A tyrosine, set among acidic residues on a helix that also carried two methionines, marked the binding site on phosphopantetheine adenylyltransferase from Actinomycetes. The binder was a helical miniprotein of 65 residues. All structures and binding effects were computed, not measured.

Target: MRALFPGSFDPVTQGHQDVLRRAALLFDEVVVCVMFNANKTGRFPIEERLVRLRAAATDLSNVTVDSHTGGLLVDYCHRAGIDVVIRGVRGVPDLDYEMPMARMNHELAGVETFFLPADPALAHISSTLVTTMSQQDRVPNSDVSELLPTSGGGSEGS

Starting binder: MSRIVEALFLVMRYGGKIKSKEDLKRFFEEYPEQLIEYAGDIDDEKEIDKLLSEAEKEYLKWRAQ

A model of the two together, with the target as the first chain:
């Protein structure tokens, strides 16, 4: 069974990573997909969101990272062969919008939604907090620091 | 009816408390990330307003049956 974990991931948080790891244990394959509006910038450019998300998924062999803009989520699901959409739920207020969306997706395209309760210890960690921490404390997630001298450094400030 | 209008109509149909264009507008103002997932790259307020109006029209037709 192939599941989709969609979100803005702007940027990815520990709460997102917890849901992703738990989903990867439950499904044969998981696609974690950045949903974005090509006409809006967000906190992070799409390429940086993808880099951070790939780093977060490095040790999950059944996880694929993708991005999607334009069209309905369920049309992506059909194109990508997705059986189930995964939503992390932090509490009852999330269900006020997640339930109508889940019912709409099922009626419109037969796509099922799977709700995973978020770990309450991680539910208060926001993308804004992660953004602030990333700007103040550059802790590498992998061996990227060994590659820094080989980057062309061609991007300059405007 | 476009796929986006159909999706918005179904949100109204299943939303319970979403019974007007104004309710639907308020719903997406509280949950803007959800609009991105279903409206894609539409961010023009006039285009969004038109889609919401079309969805309400379909909802009212459905209720009148």
């Amino acid at each position: 069974m192939r599941a989709l974990f969609p979100g803005s991931f702007d940027p990815v948080t520990q709460g997102h990573q917890d849901v992703l790891r738990r989903a990867a244990l439950l499904f044969d394959e998981v696609v974690v997909c950045v949903m974005f509006n090509a006409n809006k910038t967000g906190r992070f450019p799409i390429e940086e969101r993808l880099v951070r998300l790939r780093a977060a998924a490095t040790d999950l062999s059944n996880v694929t990272v993708d991005s999607h803009t334009g069209g309905l989520l369920v049309d992506y699901c059909h194109r990508a062969g997705i059986d189930v959409v995964i939503r992390g739920v932090r509490g009852v207020p999330d269900l006020d919008y997640e339930m109508p969306m889940a019912r709409m997706n099922h009626e419109l395209a037969g796509v099922e939604t799977f709700f995973l309760p978020a770990d309450p210890a991680l539910a208060h960690i926001s993308s804004t907090l992660v953004t602030t921490m990333s700007q103040q404390d550059r802790v590498p997630n992998s061996d990227v620091s060994e590659l820094l001298p080989t980057s062309g450094g061609g991007s300059e400030g405007s | 009816m476009s796929r986006i209008v159909e999706a918005l109509f179904l949100v109204m149909r299943y939303g319970g408390k979403i019974k007007s264009k104004e309710d639907l507008k308020r719903f997406f103002e509280e949950y803007p990330e959800q609009l991105i997932e279903y409206a894609g790259d539409i961010d023009d307020e006039k285009e969004i307003d038109k889609l919401l109006s079309e969805a309400e029209k379909e909802y009212l037709k459905w209720r009148a049956q």

At the start, that tyrosine, target Y97, touched binder F27, Y31 and Q34. Binder helix 1 lay along target M104, E107 and L108, while helix 3 and the following loop reached toward target M35 through K40.

## Variant 1: Y31->R

As a result of Y31->R, predicted affinity rose greatly. In the loop after binder helix 2, arginine still leaned on target Y97 and added a salt bridge to target D94. That pairing presumably outweighed the nearby positive charge of target R90. The variant became the running best.

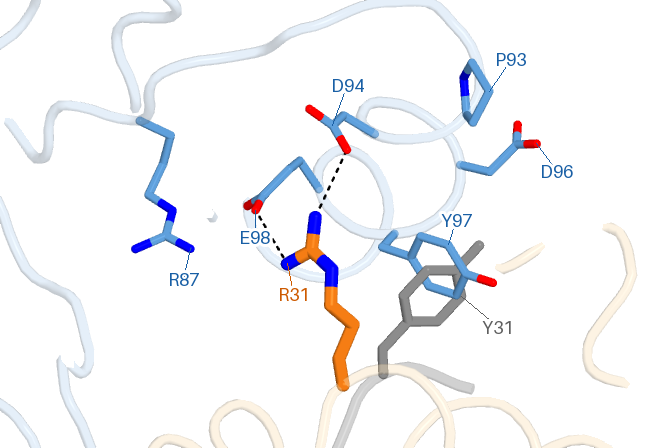
Y31->R near target D94, Y97 and E98, with the old side chain gray, the new one orange and target residues blue. Dashes in these pictures mark polar contacts in a single prediction; only those that persist from model to model count as bonds in the text.

## Variant 2: R3->M, Y14->H

R3->M with Y14->H made predicted binding weaker. In helix 1, methionine touched target L72 and L108 but lost the salt bridge to target D75. Histidine kept the hydrogen bond to target E107 without packing against it. Either loss could have mattered, and neither substitution was kept.

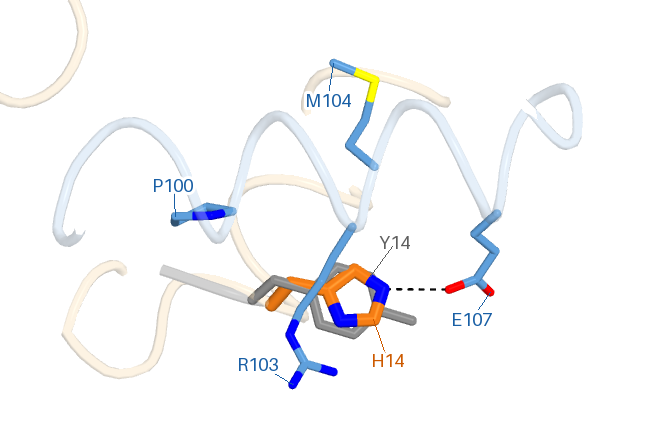
Y14->H near target R103 and E107.

## Variant 3: L10->R

With L10->R, the binder was expected to bind far less strongly. Arginine met the same target residues as leucine: M104, E107 and L108. The likely cost was burying a charge against a largely hydrophobic patch, so leucine stayed.

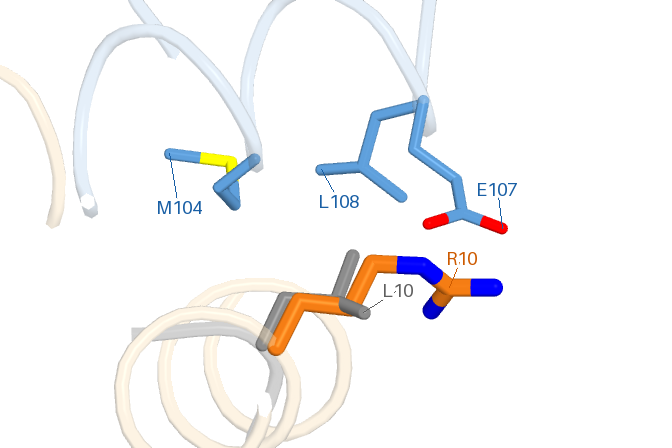
L10->R beside target M104, E107 and L108.

## Variant 4: E6->K

Per the model, E6->K probably left recognition intact. Both side chains rested on target L108, suggesting that this helix 1 position used its carbon chain more than its charge. The running best stood.

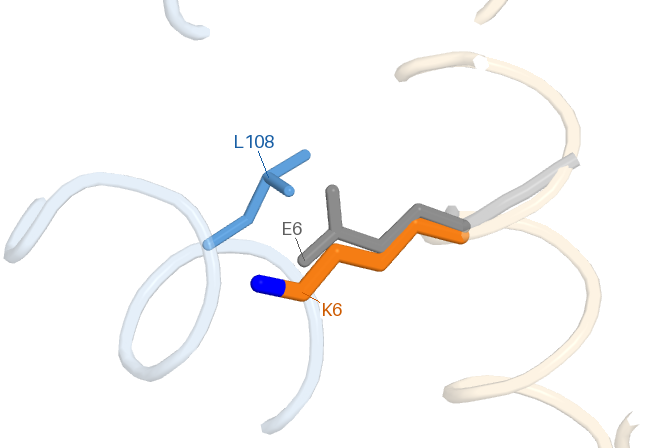
E6->K beside target L108.

## Variant 5: E33->T, E37->W

After E33->T and E37->W in helix 3, predicted affinity was about unchanged. Position 33 still only grazed target S8. Tryptophan gave up a salt bridge to target R87 and a backbone hydrogen bond to target L73, but settled against target G7, S8 and M35, possibly an even trade. Neither was carried forward.

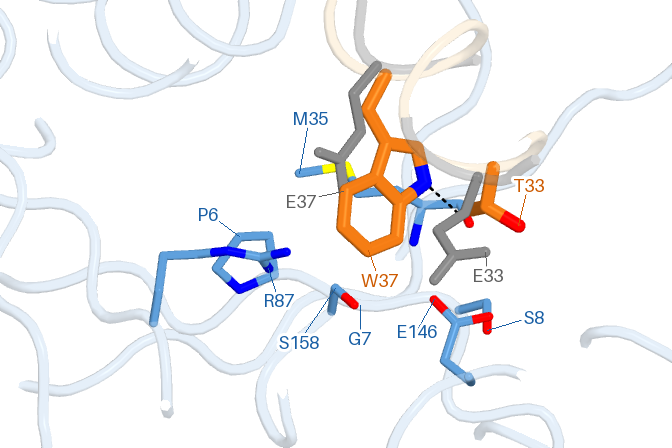
E37->W and E33->T near target G7, S8, M35 and R87.

## Variant 6: G15->W

G15->W weakened modelled binding. Glycine in helix 1 had scarcely reached target P100, whereas tryptophan pressed on target D96 and P100. Binder R13 also lost its salt bridge to target E107, so the bulk may have disturbed how the helix sat. Glycine was retained.

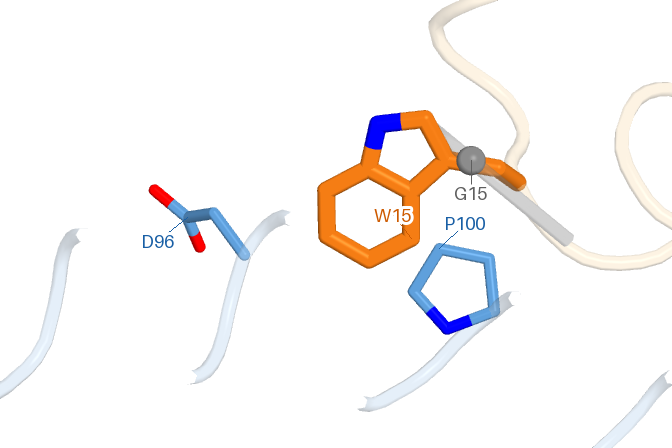
G15->W beside target D96 and P100.

## Variant 7: E30->D, D41->E

Carrying E30->D and D41->E, the binder was predicted to bind about as strongly. The shorter aspartate in helix 2 let go of target Y97, and the loop glutamate lost hydrogen bonds to target A38, N39, T69 and G70. These contacts apparently added little. The running best was unchanged.

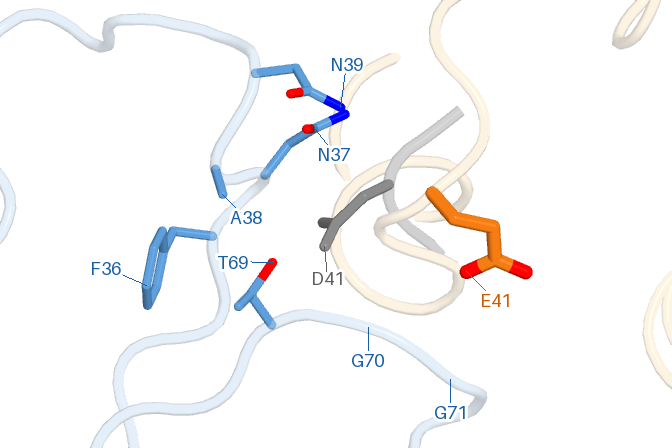
D41->E near target A38, N39, T69 and G70.

## Variant 8: D41->L

According to the model, D41->L probably preserved recognition. Leucine merely brushed target N37 and G70 and made none of the aspartate's hydrogen bonds. Exposed polar groups can bond to water instead, which may explain the tolerance. The substitution was not adopted.

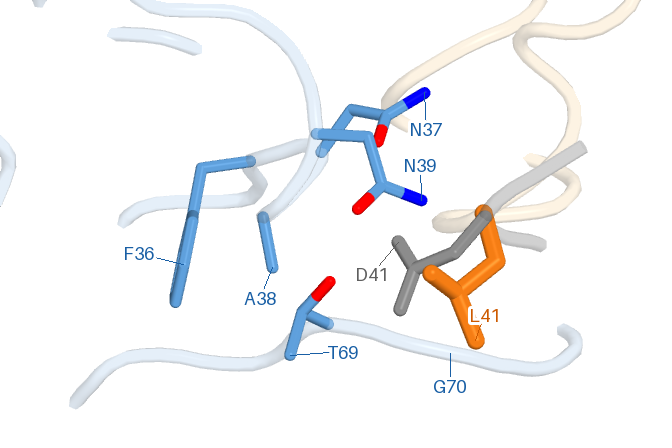
D41->L near target N37, T69 and G70.

## Variant 9: F27->Y, Q34->L

As a result of F27->Y and Q34->L, predicted affinity increased. The helix 2 tyrosine kept its ring against target Y97 and M101 and added a hydrogen bond to the Y97 backbone. In helix 3, leucine packed against target Y97, where glutamine had hardly engaged the target. Their contributions could not be separated, and both entered the running best.

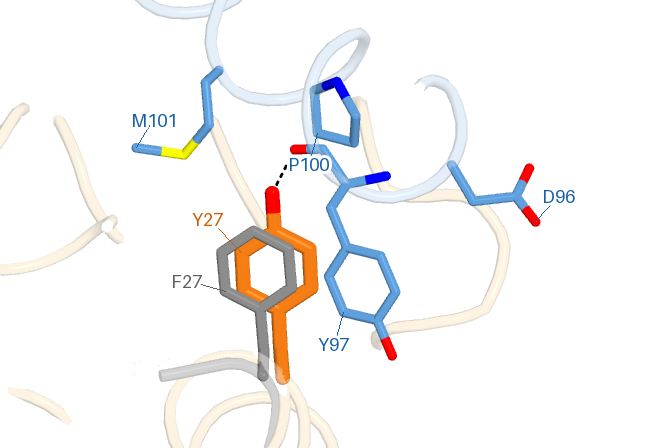
F27->Y beside target Y97 and M101.

## Variant 10: R3->Y

R3->Y made computed binding much weaker. Tyrosine still covered target L72 and L108 but offered target D75 only a hydrogen bond in place of a salt bridge. This pointed to a need for positive charge, and arginine stayed.

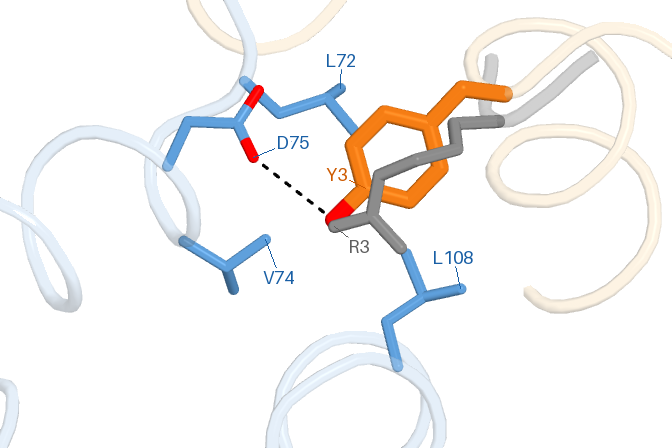
R3->Y near target L72, D75 and L108.

## Variant 11: E37->N, D41->T

Given E37->N and D41->T, the binder was expected to hold less strongly. Asparagine bonded to target L73 through its backbone but lost the contacts with target G7, S8, M35 and R87. Threonine exchanged target G70 for a backbone bond to target N39. Earlier tolerance at position 41 made position 37 the likelier cause, though it was not isolated. Both were dropped.

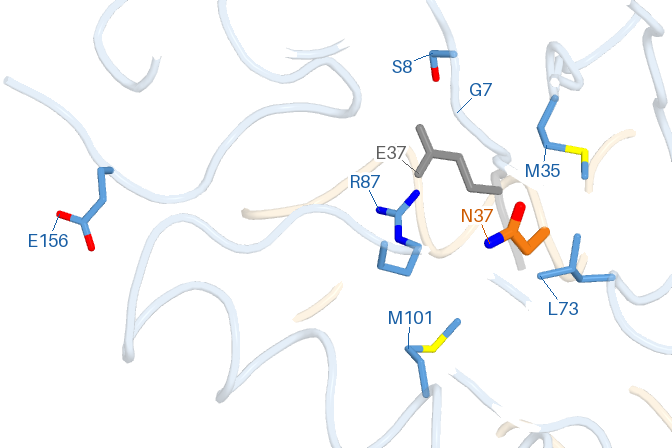
E37->N near target S8, M35, L73 and R87.

## Variant 12: R3->N, Y27->T

Per the model, R3->N with Y27->T probably impaired recognition severely. Asparagine lost the salt bridge to target D75 and scarcely reached target L72. Threonine still touched target Y97 but lost the bond to its backbone and the packing against target M101. Both shorter side chains may have contributed, and neither was kept.

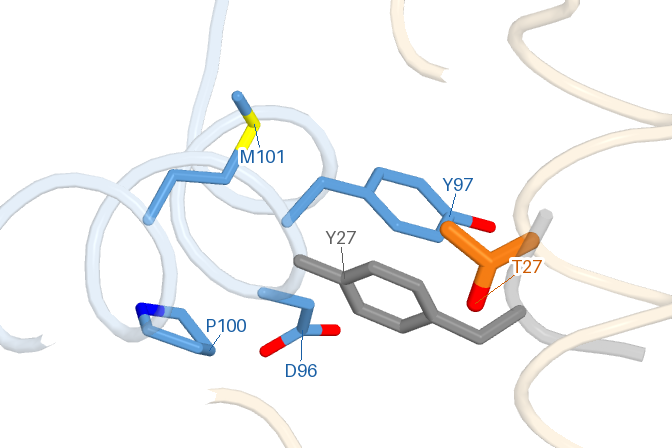
Y27->T beside target Y97 and M101.

## Variant 13: R31->Y

With the reversion R31->Y, predicted affinity fell. The binder shifted its pose, and tyrosine lay against target R87, Y97, E98 and M101, hydrogen bonding to E98. These contacts apparently could not replace arginine's salt bridges to target D94 and E98. The running best held.

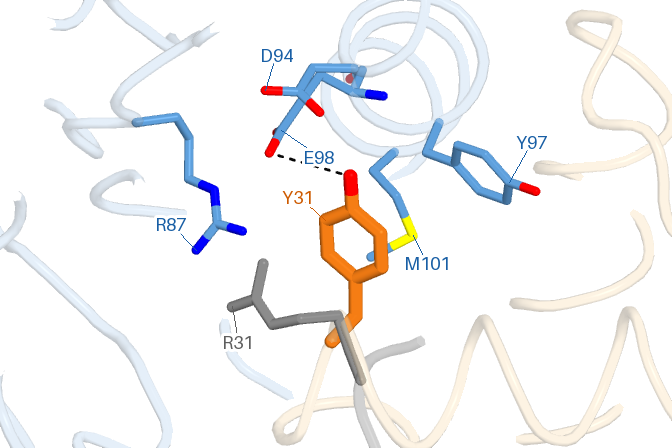
R31->Y near target D94, Y97 and E98, with the old binder laid onto the new pose.

## Variant 14: L10->W, G40->S

L10->W with G40->S made little difference to predicted binding. Tryptophan covered target M104, E107 and L108 as leucine had, consistent with a patch that accepted hydrophobic side chains of different sizes. The loop serine added hydrogen bonds to target F36, N37 and G70. Neither was taken forward.

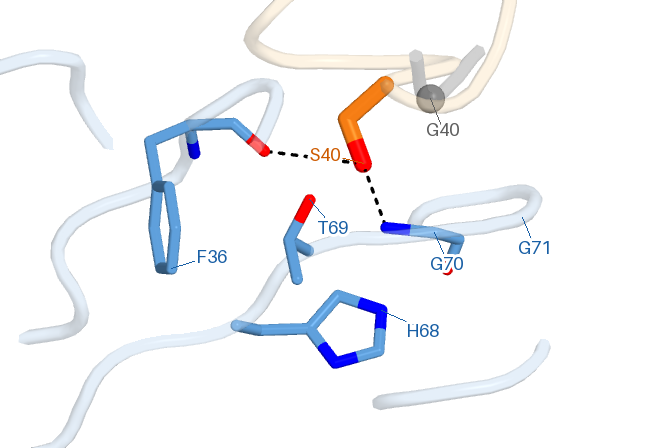
G40->S near target F36, G70 and G71.

## Variant 15: I42->N

With I42->N, the binder was predicted to bind less strongly. Both loop residues barely reached the target near N37, so their own contacts did not explain the result. Elsewhere, binder E37 lost its hydrogen bonds to target S8. Isoleucine was retained.

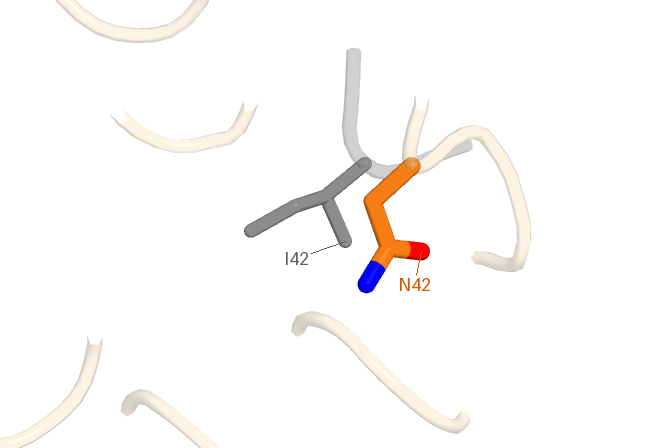
I42->N, with no target residue close enough to be drawn.

## Variant 16: L34->F

In the model, L34->F probably impaired recognition. Phenylalanine extended leucine's contact with target Y97 to target E98 and M101, while binder Y27 lost its hold on M101. The ring may have crowded its neighbours, and leucine stayed.

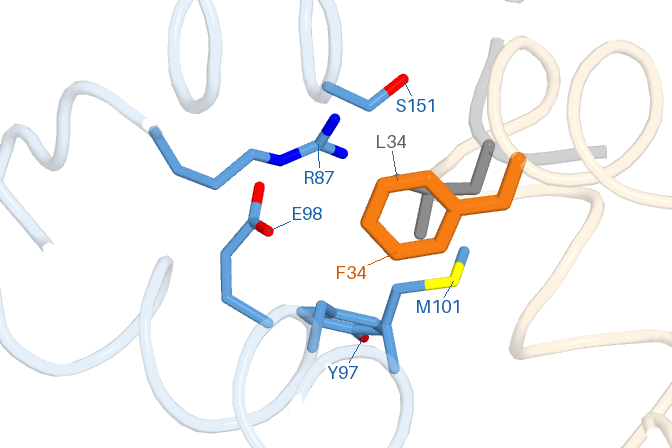
L34->F beside target Y97, E98 and M101.

## Variant 17: R3->K, L34->I

After R3->K and L34->I, predicted affinity was neither clearly gained nor lost. Lysine preserved the salt bridge to target D75 and the packing against target L72 and L108. Isoleucine touched target Y97 and M101. Conserving charge and aliphatic character seemed sufficient, and the running best was left as it was.

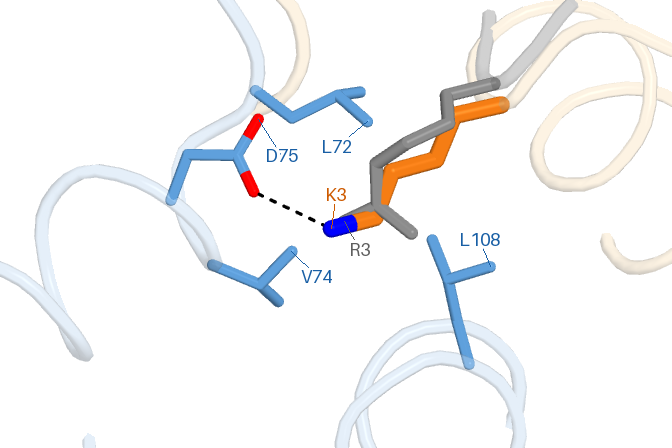
R3->K near target L72, D75 and L108.

## Variant 18: Y38->I

Y38->I made predicted binding stronger. The helix 3 tyrosine had touched target L73, R87, M101 and N105 and hydrogen bonded to target R87 and E98. Isoleucine instead nestled among target L72, M101 and M104. A compact fit in this nonpolar patch was apparently worth more than those bonds, and the variant became the running best.

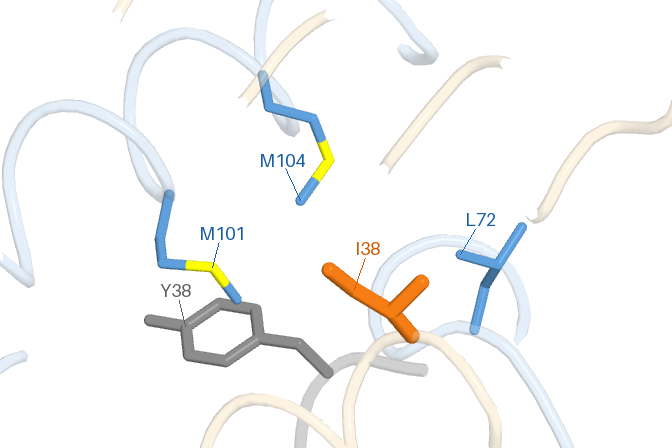
Y38->I among target L72, M101 and M104, with the old binder laid onto the new pose.

## Variant 19: R31->Y

When R31->Y was applied to this running best, the binder was expected to bind less strongly. Tyrosine kept contact with target Y97 but forfeited the salt bridges to target D94 and E98, again suggesting that charge mattered here. Arginine was kept.

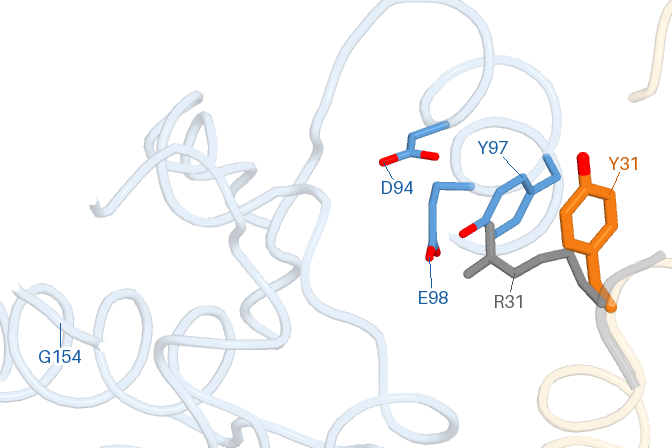
R31->Y near target D94, Y97 and E98.

## Final design

Variant 18 ranked best overall, far above the start in the predictions. It carried F27->Y, Y31->R, Q34->L and Y38->I.

Final binder: MSRIVEALFLVMRYGGKIKSKEDLKRYFEERPELLIEIAGDIDDEKEIDKLLSEAEKEYLKWRAQ

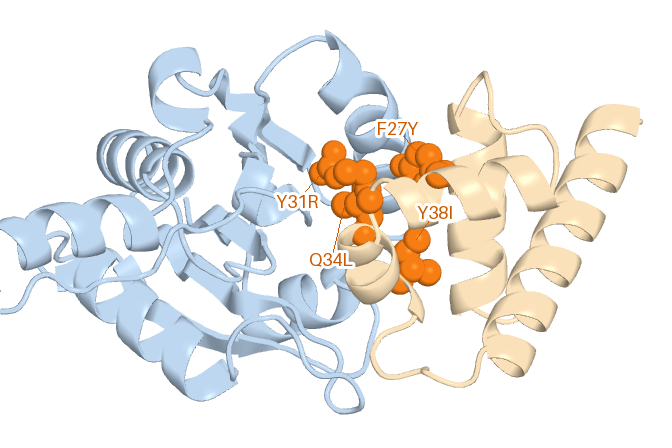
The final complex, with the target pale blue, the binder pale orange and side chains that differ from the start as orange spheres.

## What the target wanted

The predictions favored a hydrophobic core flanked by two positive charges on the binder: arginine at 31 for target D94 and E98, and arginine or lysine at 3 for target D75. Between them, target Y97, M101, M104 and L108 suited a hydrophobic side chain at binder position 10 and compact aliphatic ones at 34 and 38. Tyrosine at 27, bonded to the target Y97 backbone, was favored together with leucine at 34. Binder positions 6 and 41 were permissive.

The predictions disfavored neutral residues at binder position 3, tyrosine at 31, arginine at 10, asparagine at 42, and the aromatic rings tried at 15, 34 and 38. Matching the target's charge and shape appeared to matter more than simply adding contacts.